# Reading a Nanobody Interface, One Replacement at a Time

The target is a TonB C-terminal domain-containing protein from Sunxiuqinia.

Target sequence: MLTLNTSSAQNQKEKEETVWLIASELPNFQYKSGSSMYESFALYVQDSLRLPAPECQGKVLVSFVVEKDSTISTVEIRQGLDNCPGYDKEVRRLLQSMPAWTPGKNNGETVRFSMRMPIIFQLKP

Starting nanobody sequence: QVKLQQSGGGLVQPGGSLRLSCAASESIDGLIAMGWYRQAPGNQRELVATILFDGITLYADSVKGRFTISRDNAKNTVYLQMNNLEPGDTAVYYCNLVAYLVGFRVGDYWGQGTQVTVSS

Backbone model:
């Protein structure tokens, strides 16, 4: 047991500001005919992407916070494409434009949750 | 098609340990996550533990500190070490793998399930 527990008031304040990486219910995202959050996310990226030129391939690792009010904040490119100008900026744009998410929950309570997602760019048609 | 082969499971006394394994039939370039869900009779399937493409692990509150998920990339296998088992851990455990396929299509694969029973 970590000793991070403090007074009741301090615990409440820290809990409300906490961004969780672990939850009993993960955030969810429904987009078009996606049968899962992952498929929905991939469909959204496909529809929203304005492909930079010149085209590149590679993996971009992103994170973003799904807020308790269903909005997205704290968009970060954790690993970008260094030799591919425009990709990090475009990925940030499309993530910041996402429709509402269903927030995650811990023990029935809505939480702020940091999602981590890969986006894989391929040059083949 | 990616196939997931589960092994492990069985009957164990409270306080005991089990290790579940889930092997993918091939290496996955577009891996998003691999993990474990469980379903007890009359309940919805619930997340137990997941390991993300970048190695970050996530655990349900009910198993945190008792269960450990790990991955052996060379064997395309994920493991769930379950310690200090309780009767409430009794369920069918399912391995799950989610990955990008060609383009932005997503593959969502499930293992066959393995029974874990915690009883004296």
């Amino acid at each position: 047991m970590l000793t991070l527990n403090t007074s009741s008031a301090q615990n409440q304040k820290e809990k409300e500001e906490t961004v969780w990486l672990i939850a009993s219910e993960l955030p969810n995202f429904q987009y078009k005919s996606g049968s899962s959050m992952y498929e929905s996310f991939a469909l959204y990226v496909q529809d929203s992407l304005r492909l930079p030129a010149p085209e590149c391939q590679g993996k971009v690792l992103v994170s973003f916070v799904v807020e308790k009010d269903s909005t997205i904040s704290t968009v970060e490119i954790r690993q970008g494409l260094d030799n591919c100008p425009g990709y990090d900026k475009e990925v940030r744009r499309l993530l910041q434009s996402m429709p509402a998410w269903t927030p995650g929950k811990n023990n029935g309570e809505t939480v702020r949750f940091s999602m981590r997602m890969p986006i894989i760019f391929q040059l083949k048609p | 098609q990616v196939k997931l082969q589960q092994s492990g499971g069985g009957l164990v006394q409270p306080g005991g340990s089990l290790r579940l394994s889930c092997a993918a039939s091939e290496s996955i370039d577009g891996l998003i996550a691999m993990g474990w869900y469980r379903q007890a009779p009359g309940n919805q399937r619930e997340l137990v533990a997941t390991i993300l493409f970048d190695g970050i692990t996530l655990y349900a509150d009910s198993v945190k500190g008792r269960f450990t998920i790990s991955r052996d990339n060379a064997k395309n296998t994920v493991y769930l070490q379950m310690n200090n088992l309780e009767p409430g851990d009794t369920a069918v455990y399912y391995c799950n793998l989610v990955a990008y396929l060609v383009g932005f299509r997503v593959g969502d694969y499930w293992g066959q399930g393995t029974q874990v029973t915690v009883s004296s």

Every structure here is a computer model, and whether a change helps or harms binding is likewise a calculated forecast that no experiment has checked.

## Round 1

The starting nanobody is the first baseline. Counting residues sequentially along each chain, Leu52 lies in the binder's CDR2, near the target's Arg116. What happens if it becomes tyrosine, p.Leu52Tyr?

The predicted effect of p.Leu52Tyr is negative, so the baseline keeps leucine. In the model, Leu52 only grazes Arg116, and Tyr52 does no more. The larger, more polar side chain finds no new partner, and these contacts do not explain the loss.

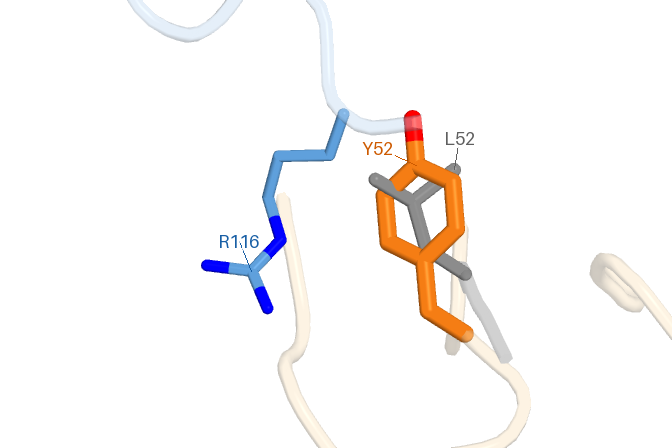
Close-up of p.Leu52Tyr near target Arg116, with the old side chain in gray, the new one in orange and the target residue in blue. Dashes in these pictures mark polar contacts in a single prediction; some don't hold up in repeat predictions, and the text doesn't count them.

## Round 2

Three replacements arrive together: p.Ile32Phe in CDR1, and p.Tyr100Gly and p.Leu101Ile in CDR3. How does the binder fare with all three?

With p.Ile32Phe, p.Tyr100Gly and p.Leu101Ile combined, the predicted effect is strongly negative, and the baseline stands. Before the change, Ile32 rests against the target's Tyr38 and Pro118. Tyr100 covers Pro118, Ile119 and Ile120, and its side chain hydrogen-bonds to the backbone of Pro118, while Leu101 merely brushes Gln122. Afterward, the model cannot place the new residues reliably. Glycine has no side chain to replace what Tyr100 supplies, which probably contributes, though the three changes are not separated.

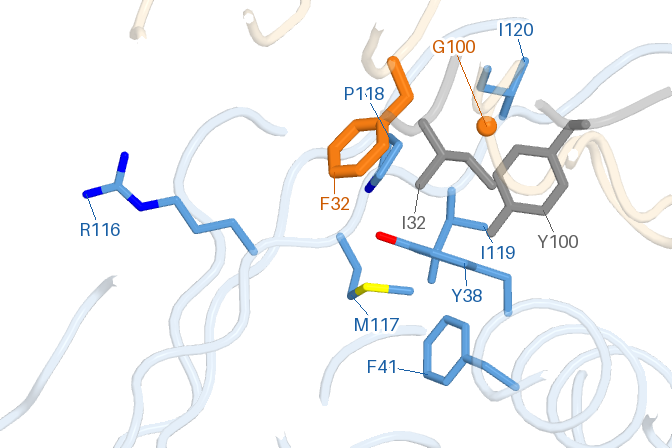
Close-up of p.Ile32Phe and p.Tyr100Gly with target residues Tyr38, Phe41, Arg116, Met117, Pro118, Ile119 and Ile120.

## Round 3

Next come p.Gly30Ala in CDR1 and two CDR2 replacements, p.Phe53Met and p.Asp54Lys. The target's Arg116 is close to both CDR2 positions. What should this combination do?

Taken together, p.Gly30Ala, p.Phe53Met and p.Asp54Lys have a strongly negative predicted effect, so none is kept. In the baseline, Gly30 lies at the edge of Ile120, Phe53 covers Leu61, Arg116, Met117 and Pro118, and Asp54 forms a salt bridge with Arg116. No dependable placement emerges for the altered binder. A likely factor is charge: Lys54 is positive, like Arg116, where aspartate offers the opposite charge. The shares of the other two changes remain unknown.

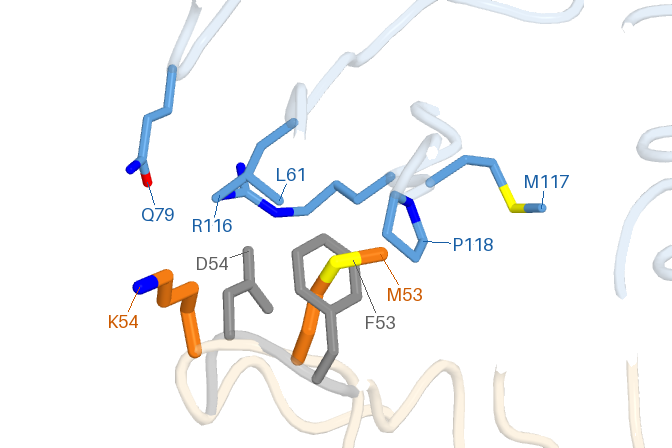
Close-up of p.Phe53Met and p.Asp54Lys, laid onto the earlier design's pose, with target residues Leu61, Gln79, Arg116, Met117 and Pro118.

## Round 4

Gly103 sits in CDR3, where its backbone hydrogen-bonds to the target's Gln122. Can this position take an asparagine, p.Gly103Asn?

For p.Gly103Asn the forecast is a negative effect, and glycine remains in the baseline. The backbone bond to Gln122 is not reliably retained, because the model is unsure where Asn103 lies. Asparagine brings a side chain where glycine has none, and that extra bulk may be hard to fit here.

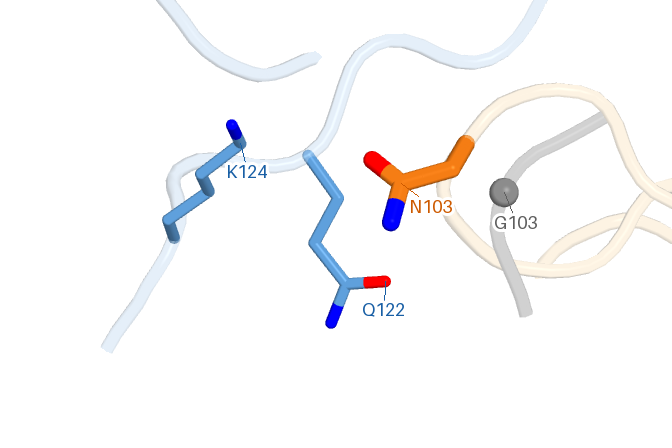
Close-up of p.Gly103Asn with target residues Gln122 and Lys124.

## Round 5

This time two CDR1 replacements, p.Asp29Asn and p.Gly30Val, are joined by p.Val106Ser in CDR3. Which way does the set push the design?

The predicted effect of p.Asp29Asn, p.Gly30Val and p.Val106Ser together is negative, and by a large margin; the baseline is unchanged. Asp29 starts with slight contact to Lys59 and Ile120, and Gly30 with slight contact to Ile120. Val106 does more, nestling against Tyr38 and Glu39. None of the new residues has a trustworthy position. Serine is smaller and more polar than valine, so weaker packing beside Tyr38 may be part of the problem, but the round cannot isolate it.

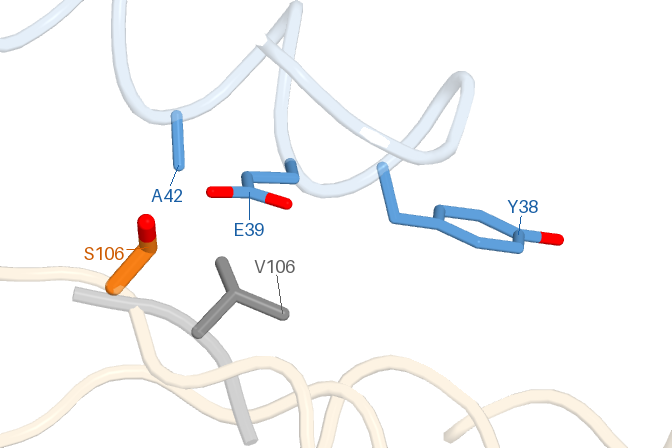
Close-up of p.Val106Ser with target residues Tyr38, Glu39 and Ala42.

## Round 6

Tyrosine returns at position 52, now with company: p.Leu52Tyr and p.Leu58Ala in CDR2, plus p.Phe104Pro in CDR3. Does the company matter?

The combination of p.Leu52Tyr, p.Leu58Ala and p.Phe104Pro has a strongly positive predicted effect, and all three replacements enter the baseline. The binder shifts on the target. Tyr52 now lies against Arg116, and its side chain hydrogen-bonds to the backbone of Leu21. Ala58 keeps leucine's contacts with Leu21 and Ile22 but gives up Leu26. At position 104, phenylalanine's contacts with Val45, Gln46, Leu49 and Phe121 give way to proline's with Ala42 and Leu43. Framework residue Leu47 also gains Ile22. Since p.Leu52Tyr alone is predicted to be negative in the original pose, its polar group perhaps becomes useful only in the new one. How much each replacement contributes is unresolved.

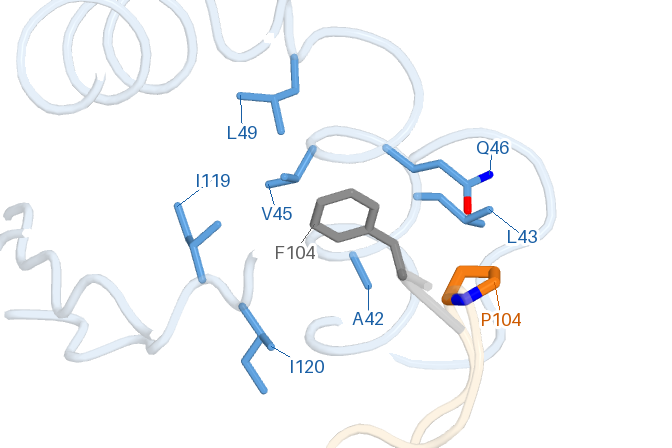
Close-up of p.Phe104Pro with target residues Ala42, Leu43, Val45, Gln46, Leu49, Ile119 and Ile120.

## Round 7

The new baseline is tested with p.Asp54His and p.Ala58Leu in CDR2 and p.Tyr100Phe in CDR3. The second restores the leucine of the starting design. What follows?

A large negative effect is predicted for p.Asp54His, p.Ala58Leu and p.Tyr100Phe as a set, and the baseline holds. Beforehand, Asp54 touches Leu61 and forms a salt bridge with Arg116, while Ala58 sits on Leu21 and Ile22. Tyr100 contacts Ala42, Pro118 and Ile120, and its side chain hydrogen-bonds to the backbone of Pro118. The model settles on no clear arrangement for the replacements. Histidine lacks aspartate's negative charge, a plausible handicap beside Arg116, but blame cannot be divided among the three.

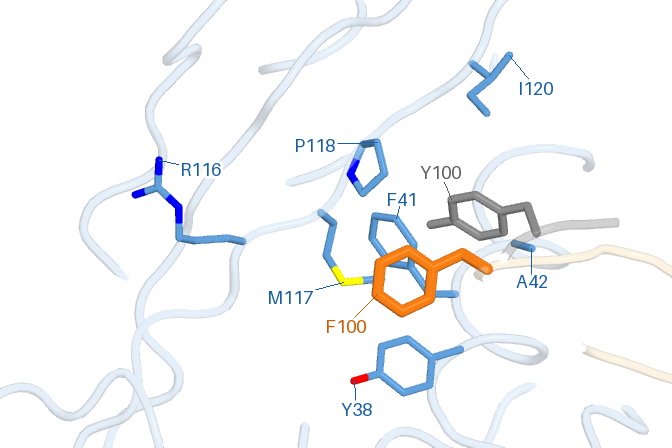
Close-up of p.Tyr100Phe, laid onto the earlier design's pose, with target residues Tyr38, Phe41, Ala42, Arg116, Met117, Pro118 and Ile120.

## Round 8

Phe53, in CDR2, now lies against the target's Leu61 and Pro118. What does it cost to exchange this aromatic ring for proline, p.Phe53Pro?

Essentially no change is predicted for p.Phe53Pro, so the baseline retains phenylalanine. Yet Pro53 holds no lasting contact with the target, whereas Phe53 touches both Leu61 and Pro118. The lost contacts would suggest a penalty, and the model does not show what offsets it.

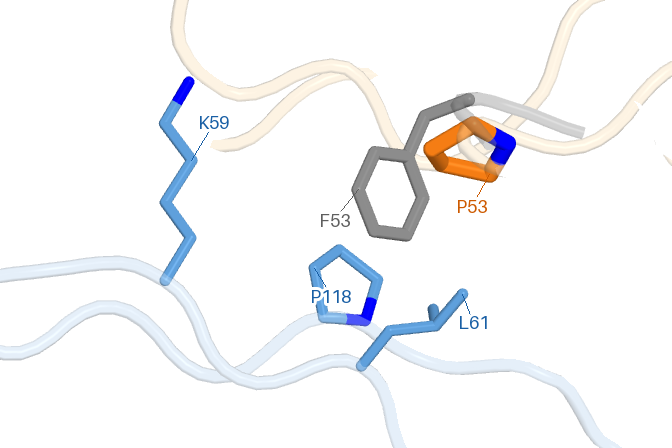
Close-up of p.Phe53Pro with target residues Lys59, Leu61 and Pro118.

## Round 9

Two CDR1 replacements, p.Gly30Lys and p.Ile32Pro, are combined with p.Tyr52Trp in CDR2. Is this a better surface for the target?

The answer for p.Gly30Lys, p.Ile32Pro and p.Tyr52Trp is a strongly negative predicted effect, and the baseline stays put. It has Gly30 skimming Lys59 and Ile120, Ile32 against Tyr38 and Pro118, and Tyr52 against Arg116 with a side-chain hydrogen bond to the backbone of Leu21. After the changes, those contacts can no longer be assigned with confidence. Lys30 places a positive charge near the target's positive Lys59, which may hurt; the other two replacements could matter as much.

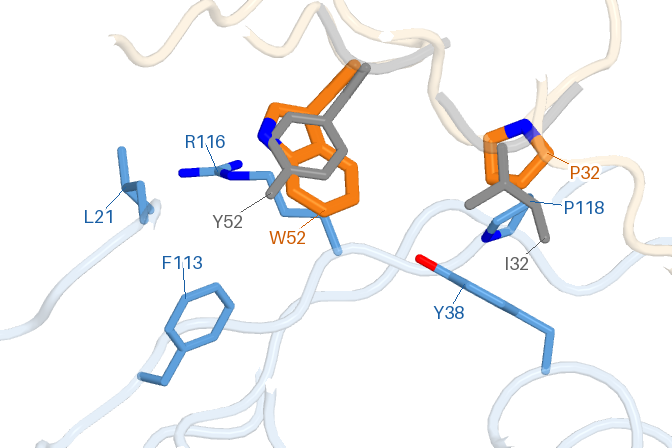
Close-up of p.Tyr52Trp and p.Ile32Pro with target residues Leu21, Tyr38, Phe113, Arg116 and Pro118.

## Round 10

Consider three conservative-looking replacements: p.Asp54Glu in CDR2, with p.Val98Leu and p.Tyr100Phe in CDR3. Are they as mild as they look?

The predicted effect of p.Asp54Glu, p.Val98Leu and p.Tyr100Phe is negative and large, leaving the baseline as it was. Glu54 still touches Leu61 but loses aspartate's salt bridge with Arg116. Val98 sits firmly on Tyr38, whereas Leu98 scarcely reaches it. Tyr100 gives up Ala42, Pro118, Ile120 and its hydrogen bond to the Pro118 backbone, and Phe100 has only marginal contact with Tyr38. Glutamate keeps the negative charge but is longer, so size as well as charge may matter at position 54. Three contacts weaken at once, and their effects cannot be separated.

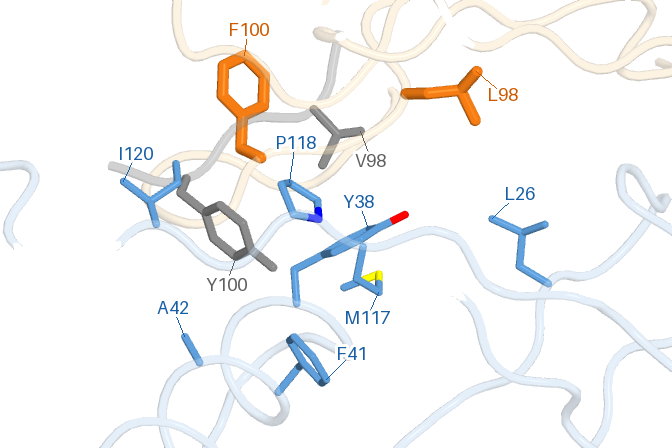
Close-up of p.Tyr100Phe and p.Val98Leu with target residues Leu26, Tyr38, Phe41, Ala42, Met117, Pro118 and Ile120.

## Round 11

All three replacements now fall in CDR2: p.Asp54Lys, p.Ile56Asp and p.Ala58Leu. The first reverses a charge, and the second adds one. How does the loop cope?

For p.Asp54Lys, p.Ile56Asp and p.Ala58Leu together, the forecast is strongly negative, and the baseline keeps its residues. Those are Asp54, in contact with Leu61 and in a salt bridge with Arg116; Ile56, also against Arg116; and Ala58, on Leu21 and Ile22. The new loop has no well-defined position on the target. Lysine's positive charge is again a poor match for Arg116, a probable contributor, though the negative charge at position 56 brings no evident rescue.

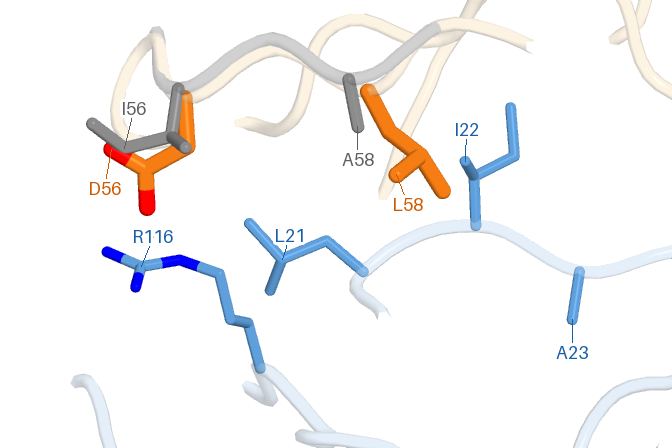
Close-up of p.Ala58Leu and p.Ile56Asp, laid onto the earlier design's pose, with target residues Leu21, Ile22, Ala23 and Arg116.

## Round 12

p.Tyr100Phe in CDR3 has appeared only alongside other replacements. What does it do by itself, given that it removes the hydroxyl group that tyrosine uses to bond with the Pro118 backbone?

Alone, p.Tyr100Phe has a clearly positive predicted effect and joins the baseline. The hydrogen bond goes, as does contact with Ile120, but Phe100 lies against Tyr38, Phe41, Ala42, Met117 and Pro118. Elsewhere, Ile32 loses Pro118. The less polar ring seems to suit this largely nonpolar patch, enough to outweigh the lost bond.

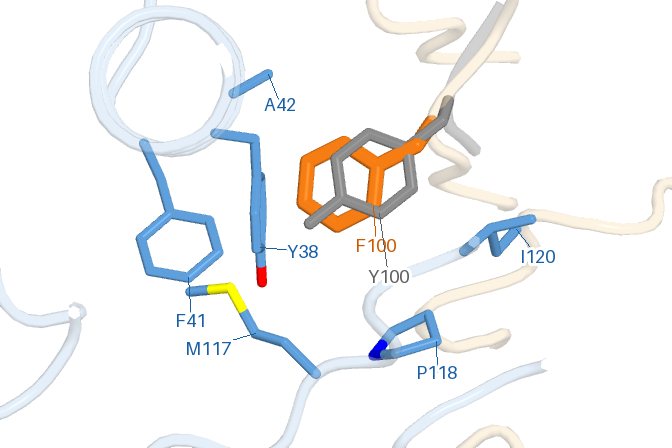
Close-up of p.Tyr100Phe with target residues Tyr38, Phe41, Ala42, Met117, Pro118 and Ile120.

## Round 13

Now p.Ile32Gln in CDR1 is paired with p.Thr50Ser and p.Tyr59Leu, both in CDR2. Can the interface absorb them?

It is not predicted to: p.Ile32Gln, p.Thr50Ser and p.Tyr59Leu give a strongly negative effect, and the baseline is kept. Ile32 sits on Tyr38, but Gln32 finds no stable partner. Thr50's packing against Ile22 shrinks to a glancing touch with serine, and position 59 has only slight contact with Ile22 either way. The pose also moves. Asp29 loses its backbone hydrogen bond to Lys59, and Phe53 loses Leu61 and Arg116; binder Leu31 gains Lys59 and Pro118, and binder Glu46 gains Ser24. Polar glutamine may be a poor substitute for isoleucine beside Tyr38, but the effects are mixed.

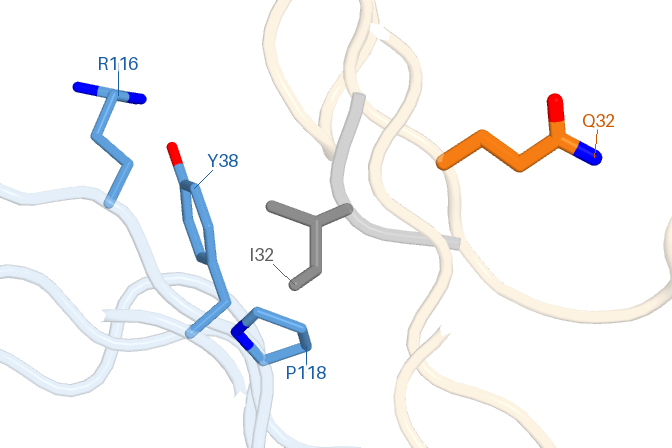
Close-up of p.Ile32Gln with target residues Tyr38, Arg116 and Pro118.

## Round 14

Thr50 in CDR2 lies against the target's Ile22. Would a large aromatic side chain, p.Thr50Phe, cover more of it?

The predicted effect of p.Thr50Phe is negative, and strongly so for a single replacement; threonine stays in the baseline. Rather than showing broader cover over Ile22, the model gives no trustworthy position for Phe50. The likeliest simple reason is size, with phenylalanine too bulky for the space threonine fills.

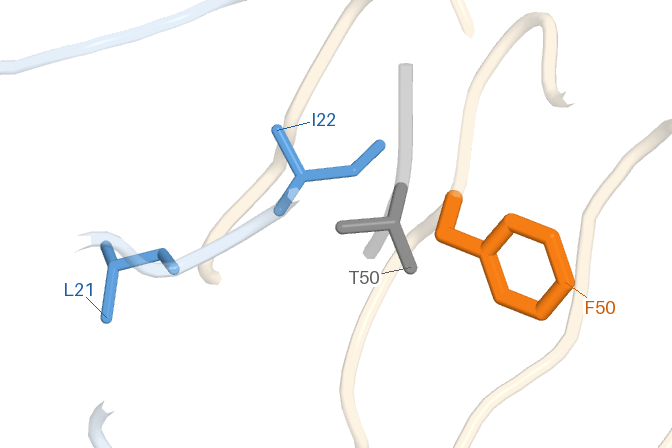
Close-up of p.Thr50Phe with target residues Leu21 and Ile22.

## Round 15

Three small polar residues come in at once: p.Thr50Asn and p.Asp54Asn in CDR2, and p.Gly103Ser in CDR3. Is polarity enough to hold the interface?

Together, p.Thr50Asn, p.Asp54Asn and p.Gly103Ser are predicted to have a large negative effect, so the baseline is untouched. It has Thr50 on Ile22, Asp54 in its salt bridge with Arg116, and Gly103 just reaching Gln46. The altered interface is not resolved with any certainty. Asparagine is neutral and cannot form aspartate's salt bridge, which probably accounts for some of the loss, but not demonstrably all.

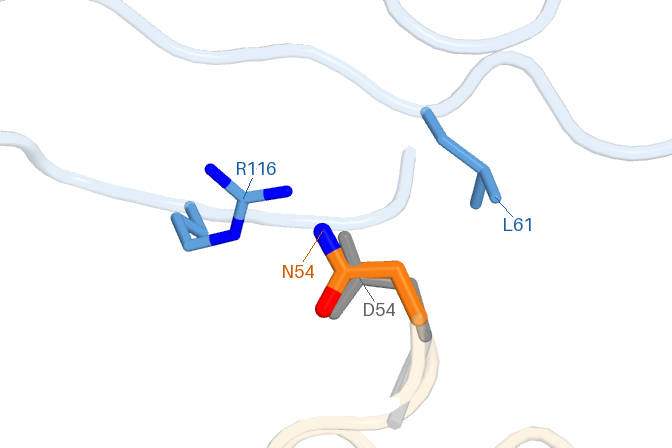
Close-up of p.Asp54Asn, laid onto the earlier design's pose, with target residues Leu61 and Arg116.

## Round 16

Asp29 in CDR1 makes a backbone hydrogen bond to the target's Lys59. Does its acidic side chain matter too, or will serine do, p.Asp29Ser?

Serine does about as well: the predicted effect of p.Asp29Ser is close to neutral, and the baseline keeps aspartate. The hydrogen bond to Lys59 persists with Ser29. Because the binder's backbone makes it, the bond need not depend on the side chain, which fits the flat result.

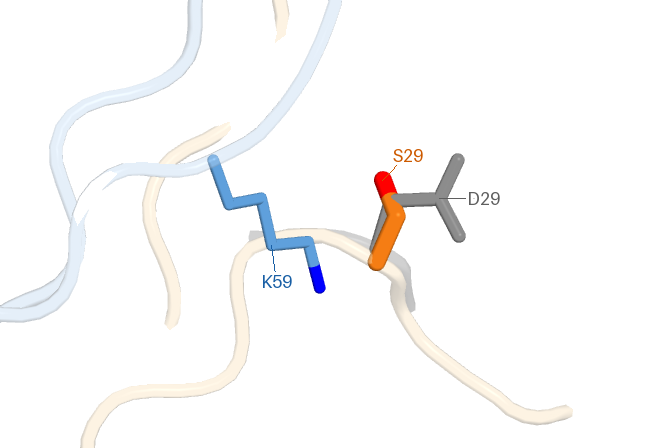
Close-up of p.Asp29Ser with target residue Lys59.

## The final design

The overall best design is the baseline from Round 12, carrying p.Leu52Tyr, p.Leu58Ala, p.Tyr100Phe and p.Phe104Pro. Its predicted improvement over the starting nanobody is large.

Final nanobody sequence: QVKLQQSGGGLVQPGGSLRLSCAASESIDGLIAMGWYRQAPGNQRELVATIYFDGITAYADSVKGRFTISRDNAKNTVYLQMNNLEPGDTAVYYCNLVAFLVGPRVGDYWGQGTQVTVSS

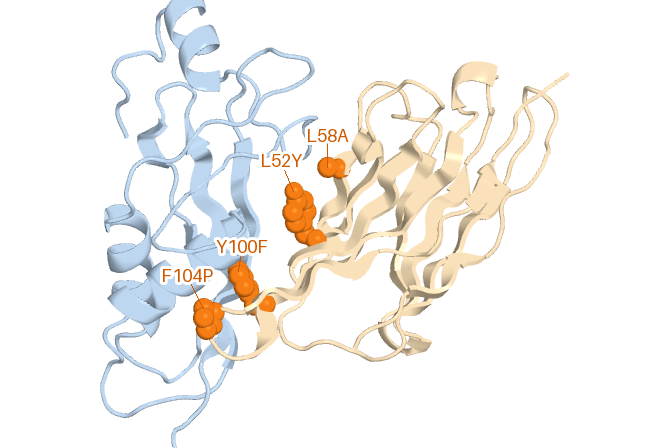
The whole final complex, with the target in pale blue, the binder in pale orange and the side chains that differ from the start as orange spheres.

## What this target wants from a binder

The predictions favor a nonpolar CDR3 surface against the target's Tyr38, Phe41, Ala42, Met117 and Pro118. Phenylalanine at position 100 has the clearest support, since it is favorable alone. Val98 and Val106 add contacts with Tyr38, and Ile32 in CDR1 does the same; replacements at these three positions appear only in unfavorable combinations, so their separate value is uncertain. Pro104 belongs to a favorable set but is never tested alone.

Beside Arg116, the predictions favor aspartate at position 54. Glutamate, asparagine, histidine and lysine all occur in strongly unfavorable rounds, always with other changes. Tyr52 is useful in the shifted pose, but not when introduced alone into the original one.

Near Leu21 and Ile22, compact residues look best. Thr50 should not become phenylalanine, and Ala58 comes with the favorable shift, though its own share is unknown. Glycine at 103 is also the safer choice, as asparagine alone is unfavorable in the starting pose. Positions 29 and 53 look more forgiving: serine and proline, respectively, change little when tried alone.